The target is bacterial CyaY, a frataxin-family protein involved in iron-sulfur cluster assembly. The site lies across the face of its β-sheet and the adjoining loops, and the binder is a nanobody, numbered sequentially along its chain rather than by an antibody convention.

Target sequence: MNDNEFNELADATLTQIETALERSGADLDFAMVSDSVLEIEFADRSKIIVNRHDAAKEIWVAARSGGFHYRWDGSCWQDTRSEEELMAALSRLISEQAREPVLLS

Starting nanobody: ELQLVESGGGLVQAGGSLTVSCAASGDLGRRLEMGWSRQAPGKERELVAEIFINGAINYADTVKGRFTISRDNAKNTLYLQMNSLKPEDTAMYYCAAYVLRGTRTKDHWGQGTQVTVSG

Co-folded model of the target and the binder:
């Protein structure tokens, strides 16, 4: 995947995540703090940070439980270690950190 | 511009311990992530450990349980404590930071510090 393909895909993905957060109905504060970084803040002031890493061509997620790297496999973003899909992983991580069910779809 | 300077590398016996340090100076920025990567001769650079601005940590499977990453924000210094060292850990160890300034992000890399594990 070349730089332009990654940039377009990552931009679309960050927008997808932001839109999914808006539609989820969850009482969470979130914002793109740059073109590359989405911050999600929870009631306890903890955060999940989602950012694109251009050199690695990955999406990185930092949650309370740990840091994770996602790589495009041709059809979806997969965790480079567990192979969990990005949107499913975010749903799980956000639900855990919010202490309530949140589904991103 | 951000400057990253590694130190603390050296020669150590297998089973031994070593701590490497990375001092950050200059225009620090918002360091979204800092980490250690390593490159052995003839191999690709690989991520060893990273710590995110919110405190989240990630380790490579090959070092989990043996290495500990930590950060001293007052000194702007990143550490890697390496225990139970193996000859396979021999590599140049690089400090890196992923930094947000305004709307732009950029990787910064140090020059590296050599760790050699004998035996």
């Amino acid at each position: 995947m070349n730089d332009n393909e990654f940039n377009e895909l990552a931009d679309a993905t960050l927008t997808q995540i932001e839109t999914a957060l808006e539609r989820s109905g969850a009482d969470l504060d979130f914002a793109m703090v740059s073109d590359s970084v989405l911050e999600i803040e929870f009631a306890d002031r903890s955060k999940i940070i989602v950012n694109r890493h251009d050199a690695a061509k990955e999406i990185w997620v930092a949650a309370r439980s740990g840091g994770f790297h996602y790589r495009w496999d041709g059809s979806c973003w997969q965790d480079t270690r567990s192979e969990e899909e990005l949107m499913a992983a975010l749903s799980r991580l956000i639900s855990e950190q919010a202490r309530e069910p949140v589904l991103l779809s | 511009e951000l400057q990253l300077v590694e130190s603390g590398g050296g020669l150590v016996q297998a089973g031994g311990s070593l701590t490497v340090s990375c001092a950050a100076s200059g225009d620090l920025g918002r360091r979204l992530e800092m980490g250690w990567s390593r490159q052995a001769p003839g191999k690709e650079r690989e991520l060893v450990a990273e710590i995110f601005i919110n405190g989240a940590i990630n380790y490579a499977d090959t070092v989990k349980g043996r290495f500990t990453i930590s950060r001293d924000n007052a000194k702007n210094t990143l550490y890697l404590q390496m225990n139970s060292l193996k000859p396979e850990d021999t590599a140049m160890y690089y400090c890196a930071a992923y930094v947000l300034r305004g709307t732009r992000t950029k990787d910064h890399w140090g020059q590296g510090t050599q760790v050699t594990v004998s035996g």

All the structures and effects described here come from a structural model, so they are plausible predictions that no experiment has checked.

The first mutant combines N58Y and T105V, and is predicted to boost binding greatly over the starting design. In CDR2, Asn58 lies against the target's Gly67 and hydrogen-bonds to its Arg81, whereas tyrosine spreads its ring across Gly67, His69 and Arg81. Position 105, in CDR3, only grazes the target as either threonine or valine. The ring is the more tempting explanation, but this mutant cannot separate the replacements. Both are carried forward.

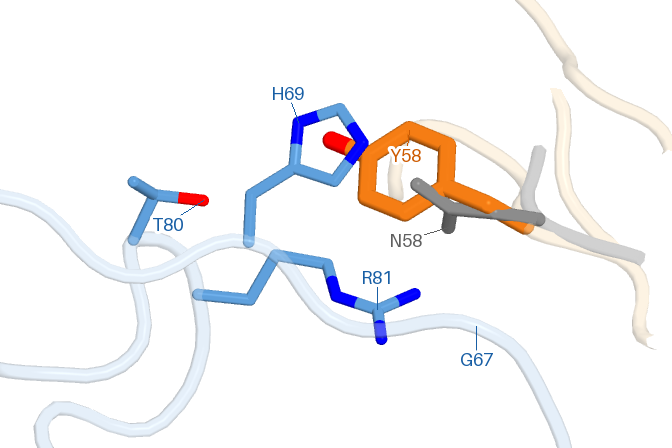
N58Y, with the old side chain in gray, the new one in orange, and target residues Gly67, His69, Thr80 and Arg81 in blue. Dashes in these pictures mark polar contacts in a single prediction; the description keeps to bonds found in a majority of the models.

Made on that new background, D107F sharply diminishes predicted binding. Asp107 in CDR3 just brushes the target's Ala55. Phenylalanine reaches target His53, but the binder's Tyr98, Leu100 and Thr103 lose their packing against the target's Trp60, Ser34 and Asp35, respectively. The ring seems to find room at the expense of the rest of its loop, and aspartate stays.

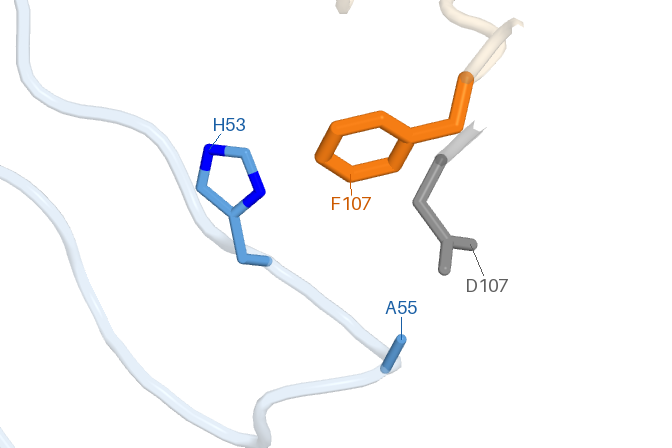
D107F beside target residues His53 and Ala55.

Y98F is predicted to boost binding, and joins the best design so far. With or without its hydroxyl, this CDR3 ring rests on the target's His53 and Trp60, so the contacts do not explain the gain. Possibly the hydroxyl sheds water on binding without getting a good hydrogen bond in return.

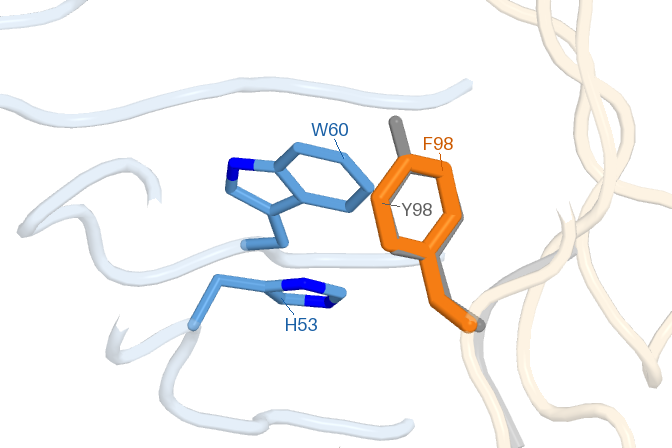
Y98F with the target's His53 and Trp60.

With T103W, modelled binding diminishes. Thr103 in CDR3 sits against target Asp35, while its backbone hydrogen-bonds to target Ser36. Tryptophan covers the whole target stretch from Met32 to Asp35 and moves the backbone bond to Asp35. However, the binder's Phe52 comes off target Gly67, and its Phe98 off target Trp60. Extra surface at the edge apparently fails to repay looser packing in the middle, so threonine is retained.

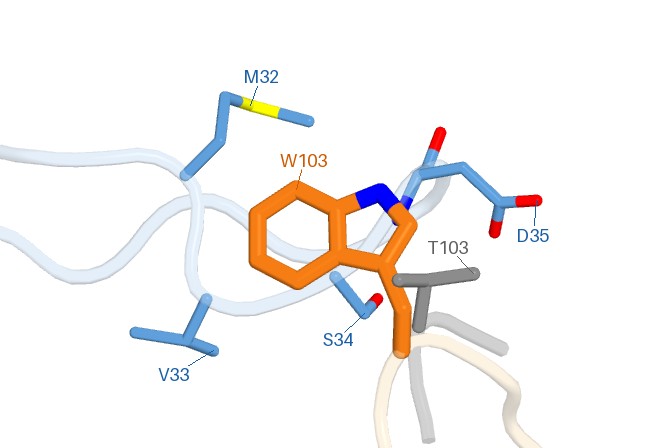
T103W, with the old binder superimposed on the new pose, beside target residues Met32, Val33, Ser34 and Asp35.

The replacement E33A gives a large predicted boost to binding. Glu33 in CDR1 hydrogen-bonds to the target's Asn51 and His53 and leans on its Trp60, while alanine makes no persistent contact at all. A carboxylate is costly to strip of water, and beside an aromatic patch its hydrogen bonds may not cover that cost. Target His53 also finds another partner in the binder's Asp107, and framework Asp61 settles against target Arg81. Ala33 is kept, alongside Tyr58, Phe98 and Val105.

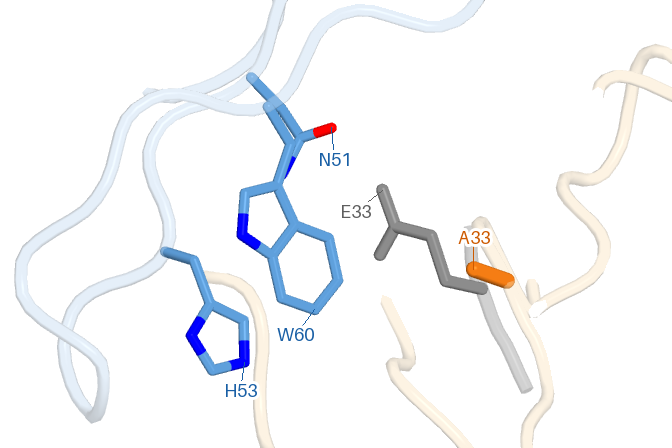
E33A near target residues Asn51, His53 and Trp60.

Y58N, which restores the original residue, is predicted to diminish binding relative to the best design so far. Asparagine still touches the target's Gly67 and hydrogen-bonds to its Arg81, but the ring's packing over His69 and Arg81 is gone. This isolates position 58 and indicates that tyrosine, which stays, contributes in its own right. It leaves the contribution of the binder's Val105 unknown.

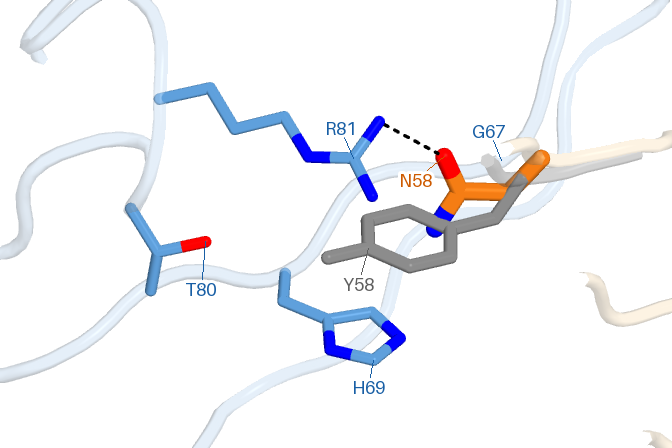
Y58N with target residues Gly67, His69, Thr80 and Arg81.

For F52M, the prediction is greatly diminished binding. Phe52 in CDR2 spans the target's Trp60, Ala62 and Gly67. Methionine keeps the small residues but misses Trp60, and the binder's nearby Asn54 loses its hydrogen bond to the backbone of target Lys47. Being hydrophobic seems insufficient here, with a flat, rigid ring fitting better than a flexible chain. Phe52 remains.

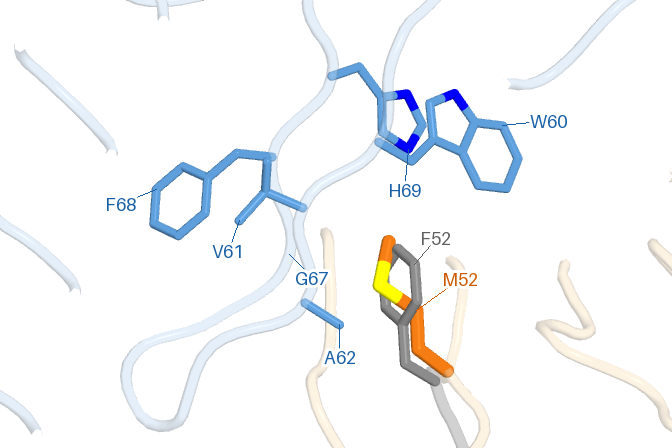
F52M among target residues including Trp60, Ala62, Gly67 and His69.

R30H leaves predicted binding essentially unchanged and is not adopted. Arg30 in CDR1 forms a salt bridge with target Glu39, whereas histidine has no lasting hold on the target. The bridge therefore seems to be worth little, as is common when water competes for both charges.

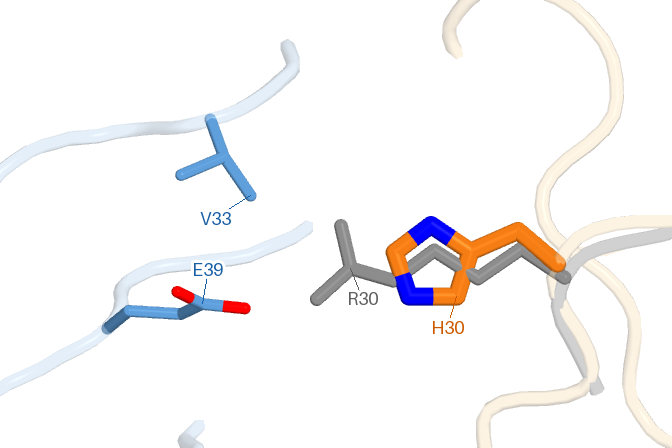
R30H near the target's Val33 and Glu39.

Together, R30Y and Y58E are expected to diminish binding severely. Tyr30 replaces the salt bridge to target Glu39 with a hydrogen bond. Glu58 gains a salt bridge to the target's Arg81 and a hydrogen bond to its Gly67 backbone, but no longer covers its His69. The binder's Phe52 also parts from target Trp60. The new polar contacts may be a poor exchange for that packing, though this mutant alone cannot assign blame. Neither replacement is kept.

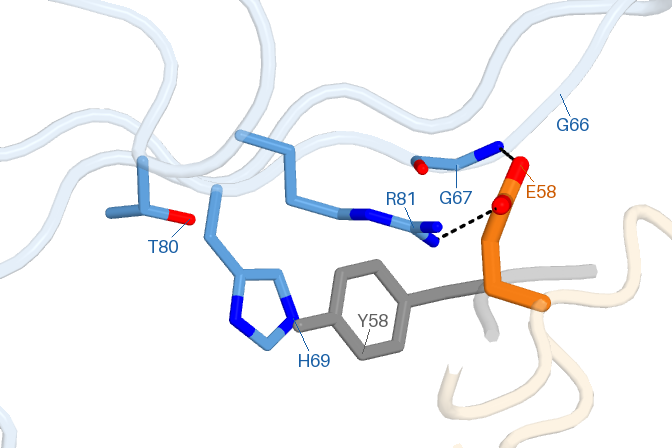
Y58E with target residues Gly66, Gly67, His69 and Arg81.

Y58F makes no appreciable difference to computed binding, so tyrosine stays. Phenylalanine lies across the target's Gly67, His69 and Arg81 just as tyrosine does. This suggests that the hydroxyl is dispensable and the ring does the work, offering a flat face to glycine's exposed backbone and to the planar groups of histidine and arginine.

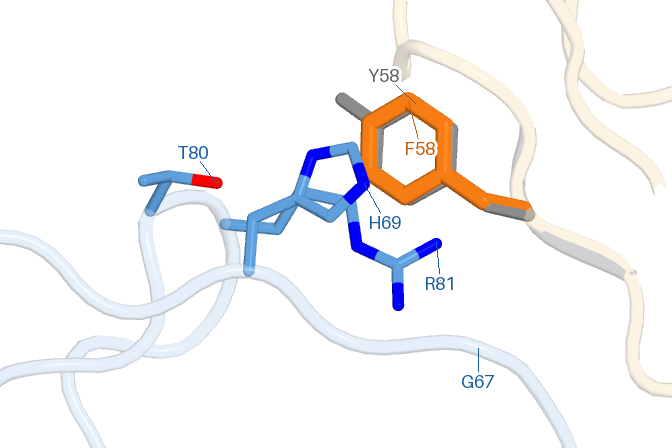
Y58F against the target's Gly67, His69, Thr80 and Arg81.

The mutant carrying F52Y and F98R shows a steep drop in predicted binding and is set aside. Tyr52 holds on to target Ala62 but loses Trp60 and Gly67. Arg98 stays against the target's His53 and hydrogen-bonds to its Asn51 and the backbone of its Arg52, yet it too leaves Trp60. Uncovering that tryptophan is a plausible cause, although either replacement could be responsible.

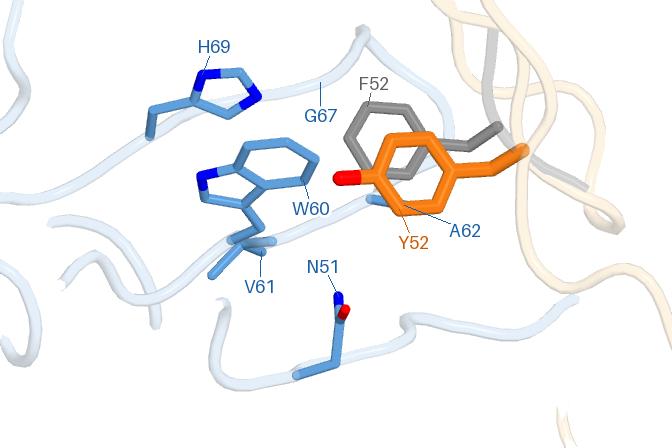
F52Y amid target residues including Asn51, Trp60, Ala62 and Gly67.

Pairing Y58T with T103S is predicted to diminish binding greatly. Ser103 reproduces threonine's contacts with the target's Asp35 and Ser36. Thr58 offers only a hydrogen bond to the backbone of target Gly67 in place of the ring's packing, and its binder neighbour Ile57 loses its own backbone bond to that glycine. The contacts cast suspicion on position 58 without proving the case, and both replacements are dropped.

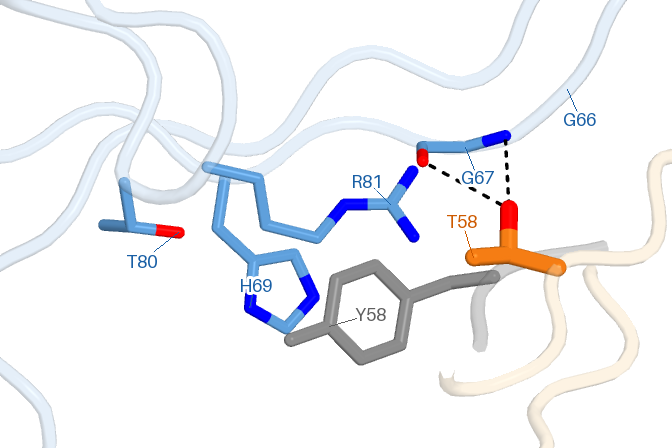
Y58T beside target residues Gly66, Gly67, His69 and Arg81.

R104W diminishes binding in the model. Arg104 in CDR3 makes a salt bridge with the target's Asp54, while also lying near the positive charge of its Arg52. Tryptophan removes that repulsion and rests against Asp54, but cannot pair with its charge. The attraction presumably outweighs the repulsion, and arginine is retained.

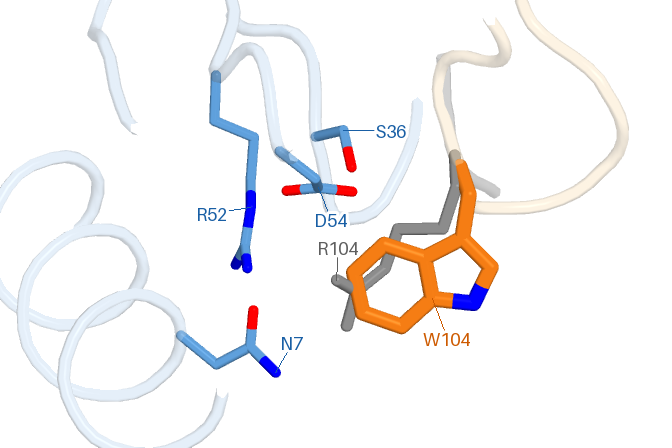
R104W with the target's Asn7, Ser36, Arg52 and Asp54.

When F52W is introduced, predicted binding diminishes. Tryptophan preserves contact with the target's Trp60 and Ala62, but trades Gly67 for Asn51, which the binder's Leu32 then no longer touches. Aromatic character alone is apparently not enough: the space seems matched to phenylalanine, which stays.

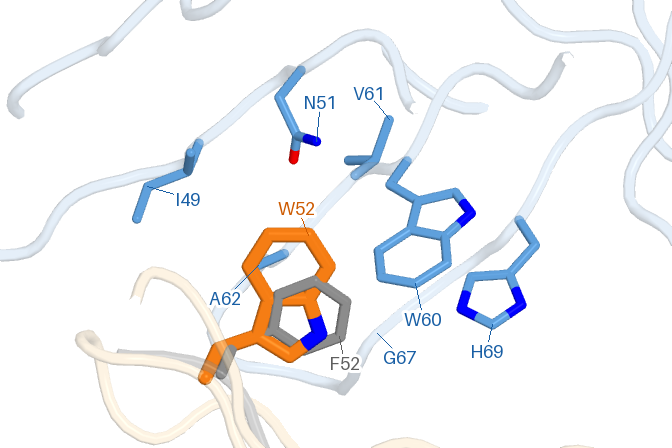
F52W among target residues including Ile49, Asn51, Trp60, Ala62 and Gly67.

A56N is computed to diminish binding by a wide margin and is discarded. Ala56 in CDR2 tucks against the target's Ala62 and Gly66. The mutant cannot be placed reliably, so there are no new contacts to interpret. One reasonable guess is that so close an approach leaves room for a methyl group but not for a larger, polar amide.

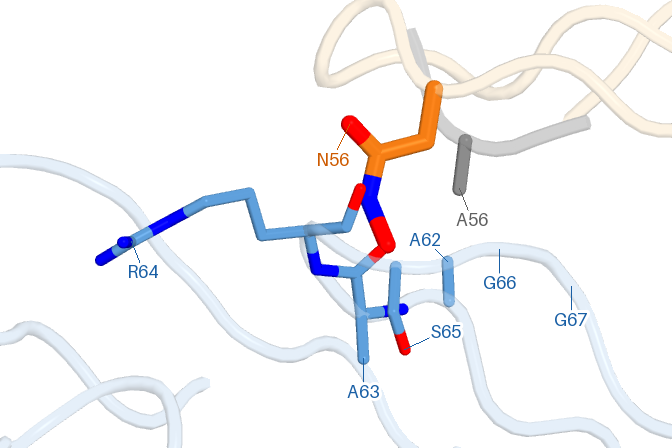
A56N alongside the target segment from Ala62 to Gly67.

With R30K, predicted binding holds about level. Lysine preserves the salt bridge to target Glu39, as one might expect from an exchange of positive side chains. Since histidine does about as well without the bridge, the position looks simply tolerant. Arg30 stays in place.

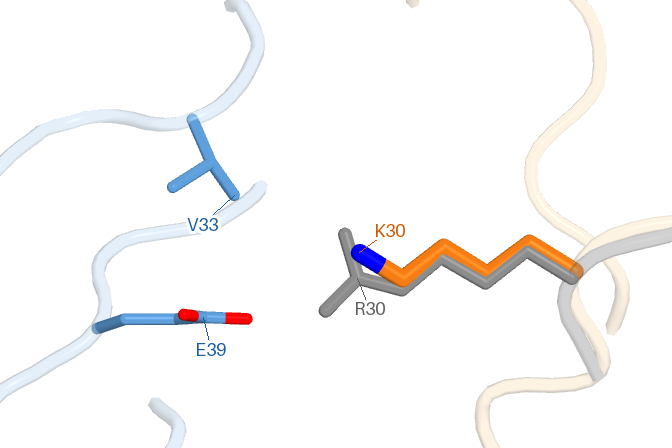
R30K beside target residues Val33 and Glu39.

Y58Q is predicted to diminish binding sharply. Glutamine still touches the target's Gly67, but hydrogen-bonds to its His69 and Arg81 instead of lying across them. Target Arg81 also loses its hydrogen bond to the backbone of the binder's Tyr59 and its packing with the binder's Asp61. Once again, polar contacts seem unable to stand in for the ring, and tyrosine remains.

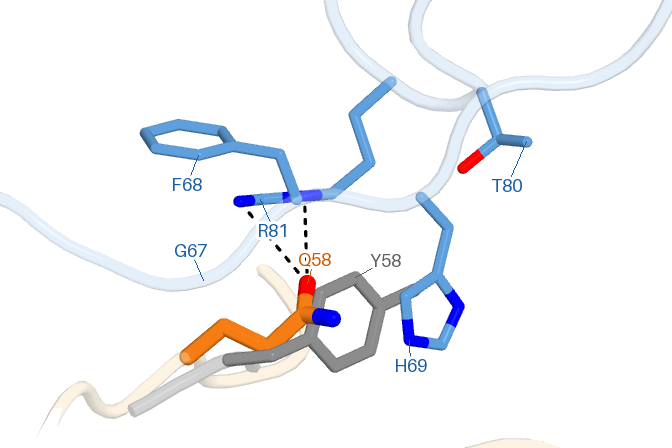
Y58Q with target residues Gly67, Phe68, His69, Thr80 and Arg81.

R30Y on its own has little effect on modelled binding and is not taken up. Tyrosine exchanges the salt bridge with target Glu39 for a hydrogen bond, and the binder's Leu32 gains contact with target Val37. The large loss from R30Y with Y58E therefore probably comes from the glutamate at position 58.

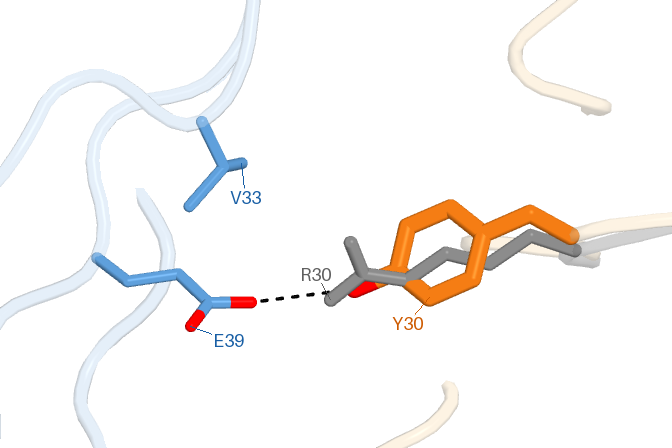
R30Y near target residues Val33 and Glu39.

The best design overall carries E33A, N58Y, Y98F and T105V. It is predicted to bind far better than the starting nanobody, and its interface is modelled with confidence.

Final nanobody: ELQLVESGGGLVQAGGSLTVSCAASGDLGRRLAMGWSRQAPGKERELVAEIFINGAIYYADTVKGRFTISRDNAKNTLYLQMNSLKPEDTAMYYCAAFVLRGTRVKDHWGQGTQVTVSG

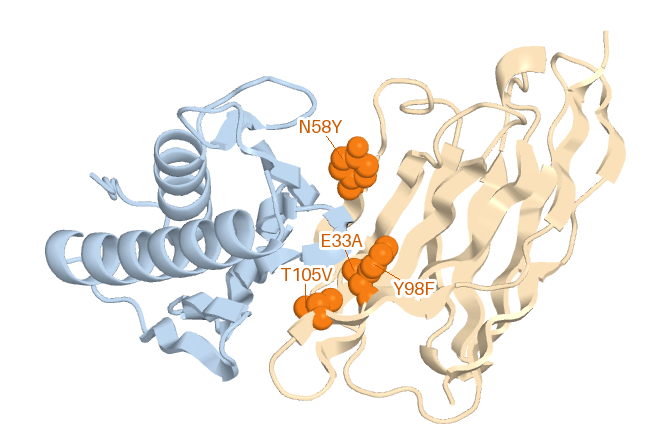
The whole final complex, with the target in pale blue, the binder in pale orange, and the side chains that differ from the start as orange spheres.

Taken together, the predictions favor a binder that lays well-fitted aromatic rings across CyaY's sheet. Binder position 52 does best with phenylalanine over the target's Trp60, Ala62 and Gly67, where both methionine and tryptophan fall short. Position 98 prefers phenylalanine to tyrosine against target His53 and Trp60. Position 58 takes either of those rings over target Gly67, His69 and Arg81, and every mutant with a polar, non-aromatic side chain there fares worse.

Around these rings, the predictions favor alanine at binder positions 33 and 56, a small residue such as threonine at 103, arginine at 104 to pair with target Asp54, and aspartate at 107 beside target His53. Position 30 tolerates a range of side chains. The things to avoid are a glutamate at 33 next to target Trp60, a larger polar group at 56, bulky aromatics at 103, 104 or 107, and trading the central ring packing for hydrogen bonds or salt bridges.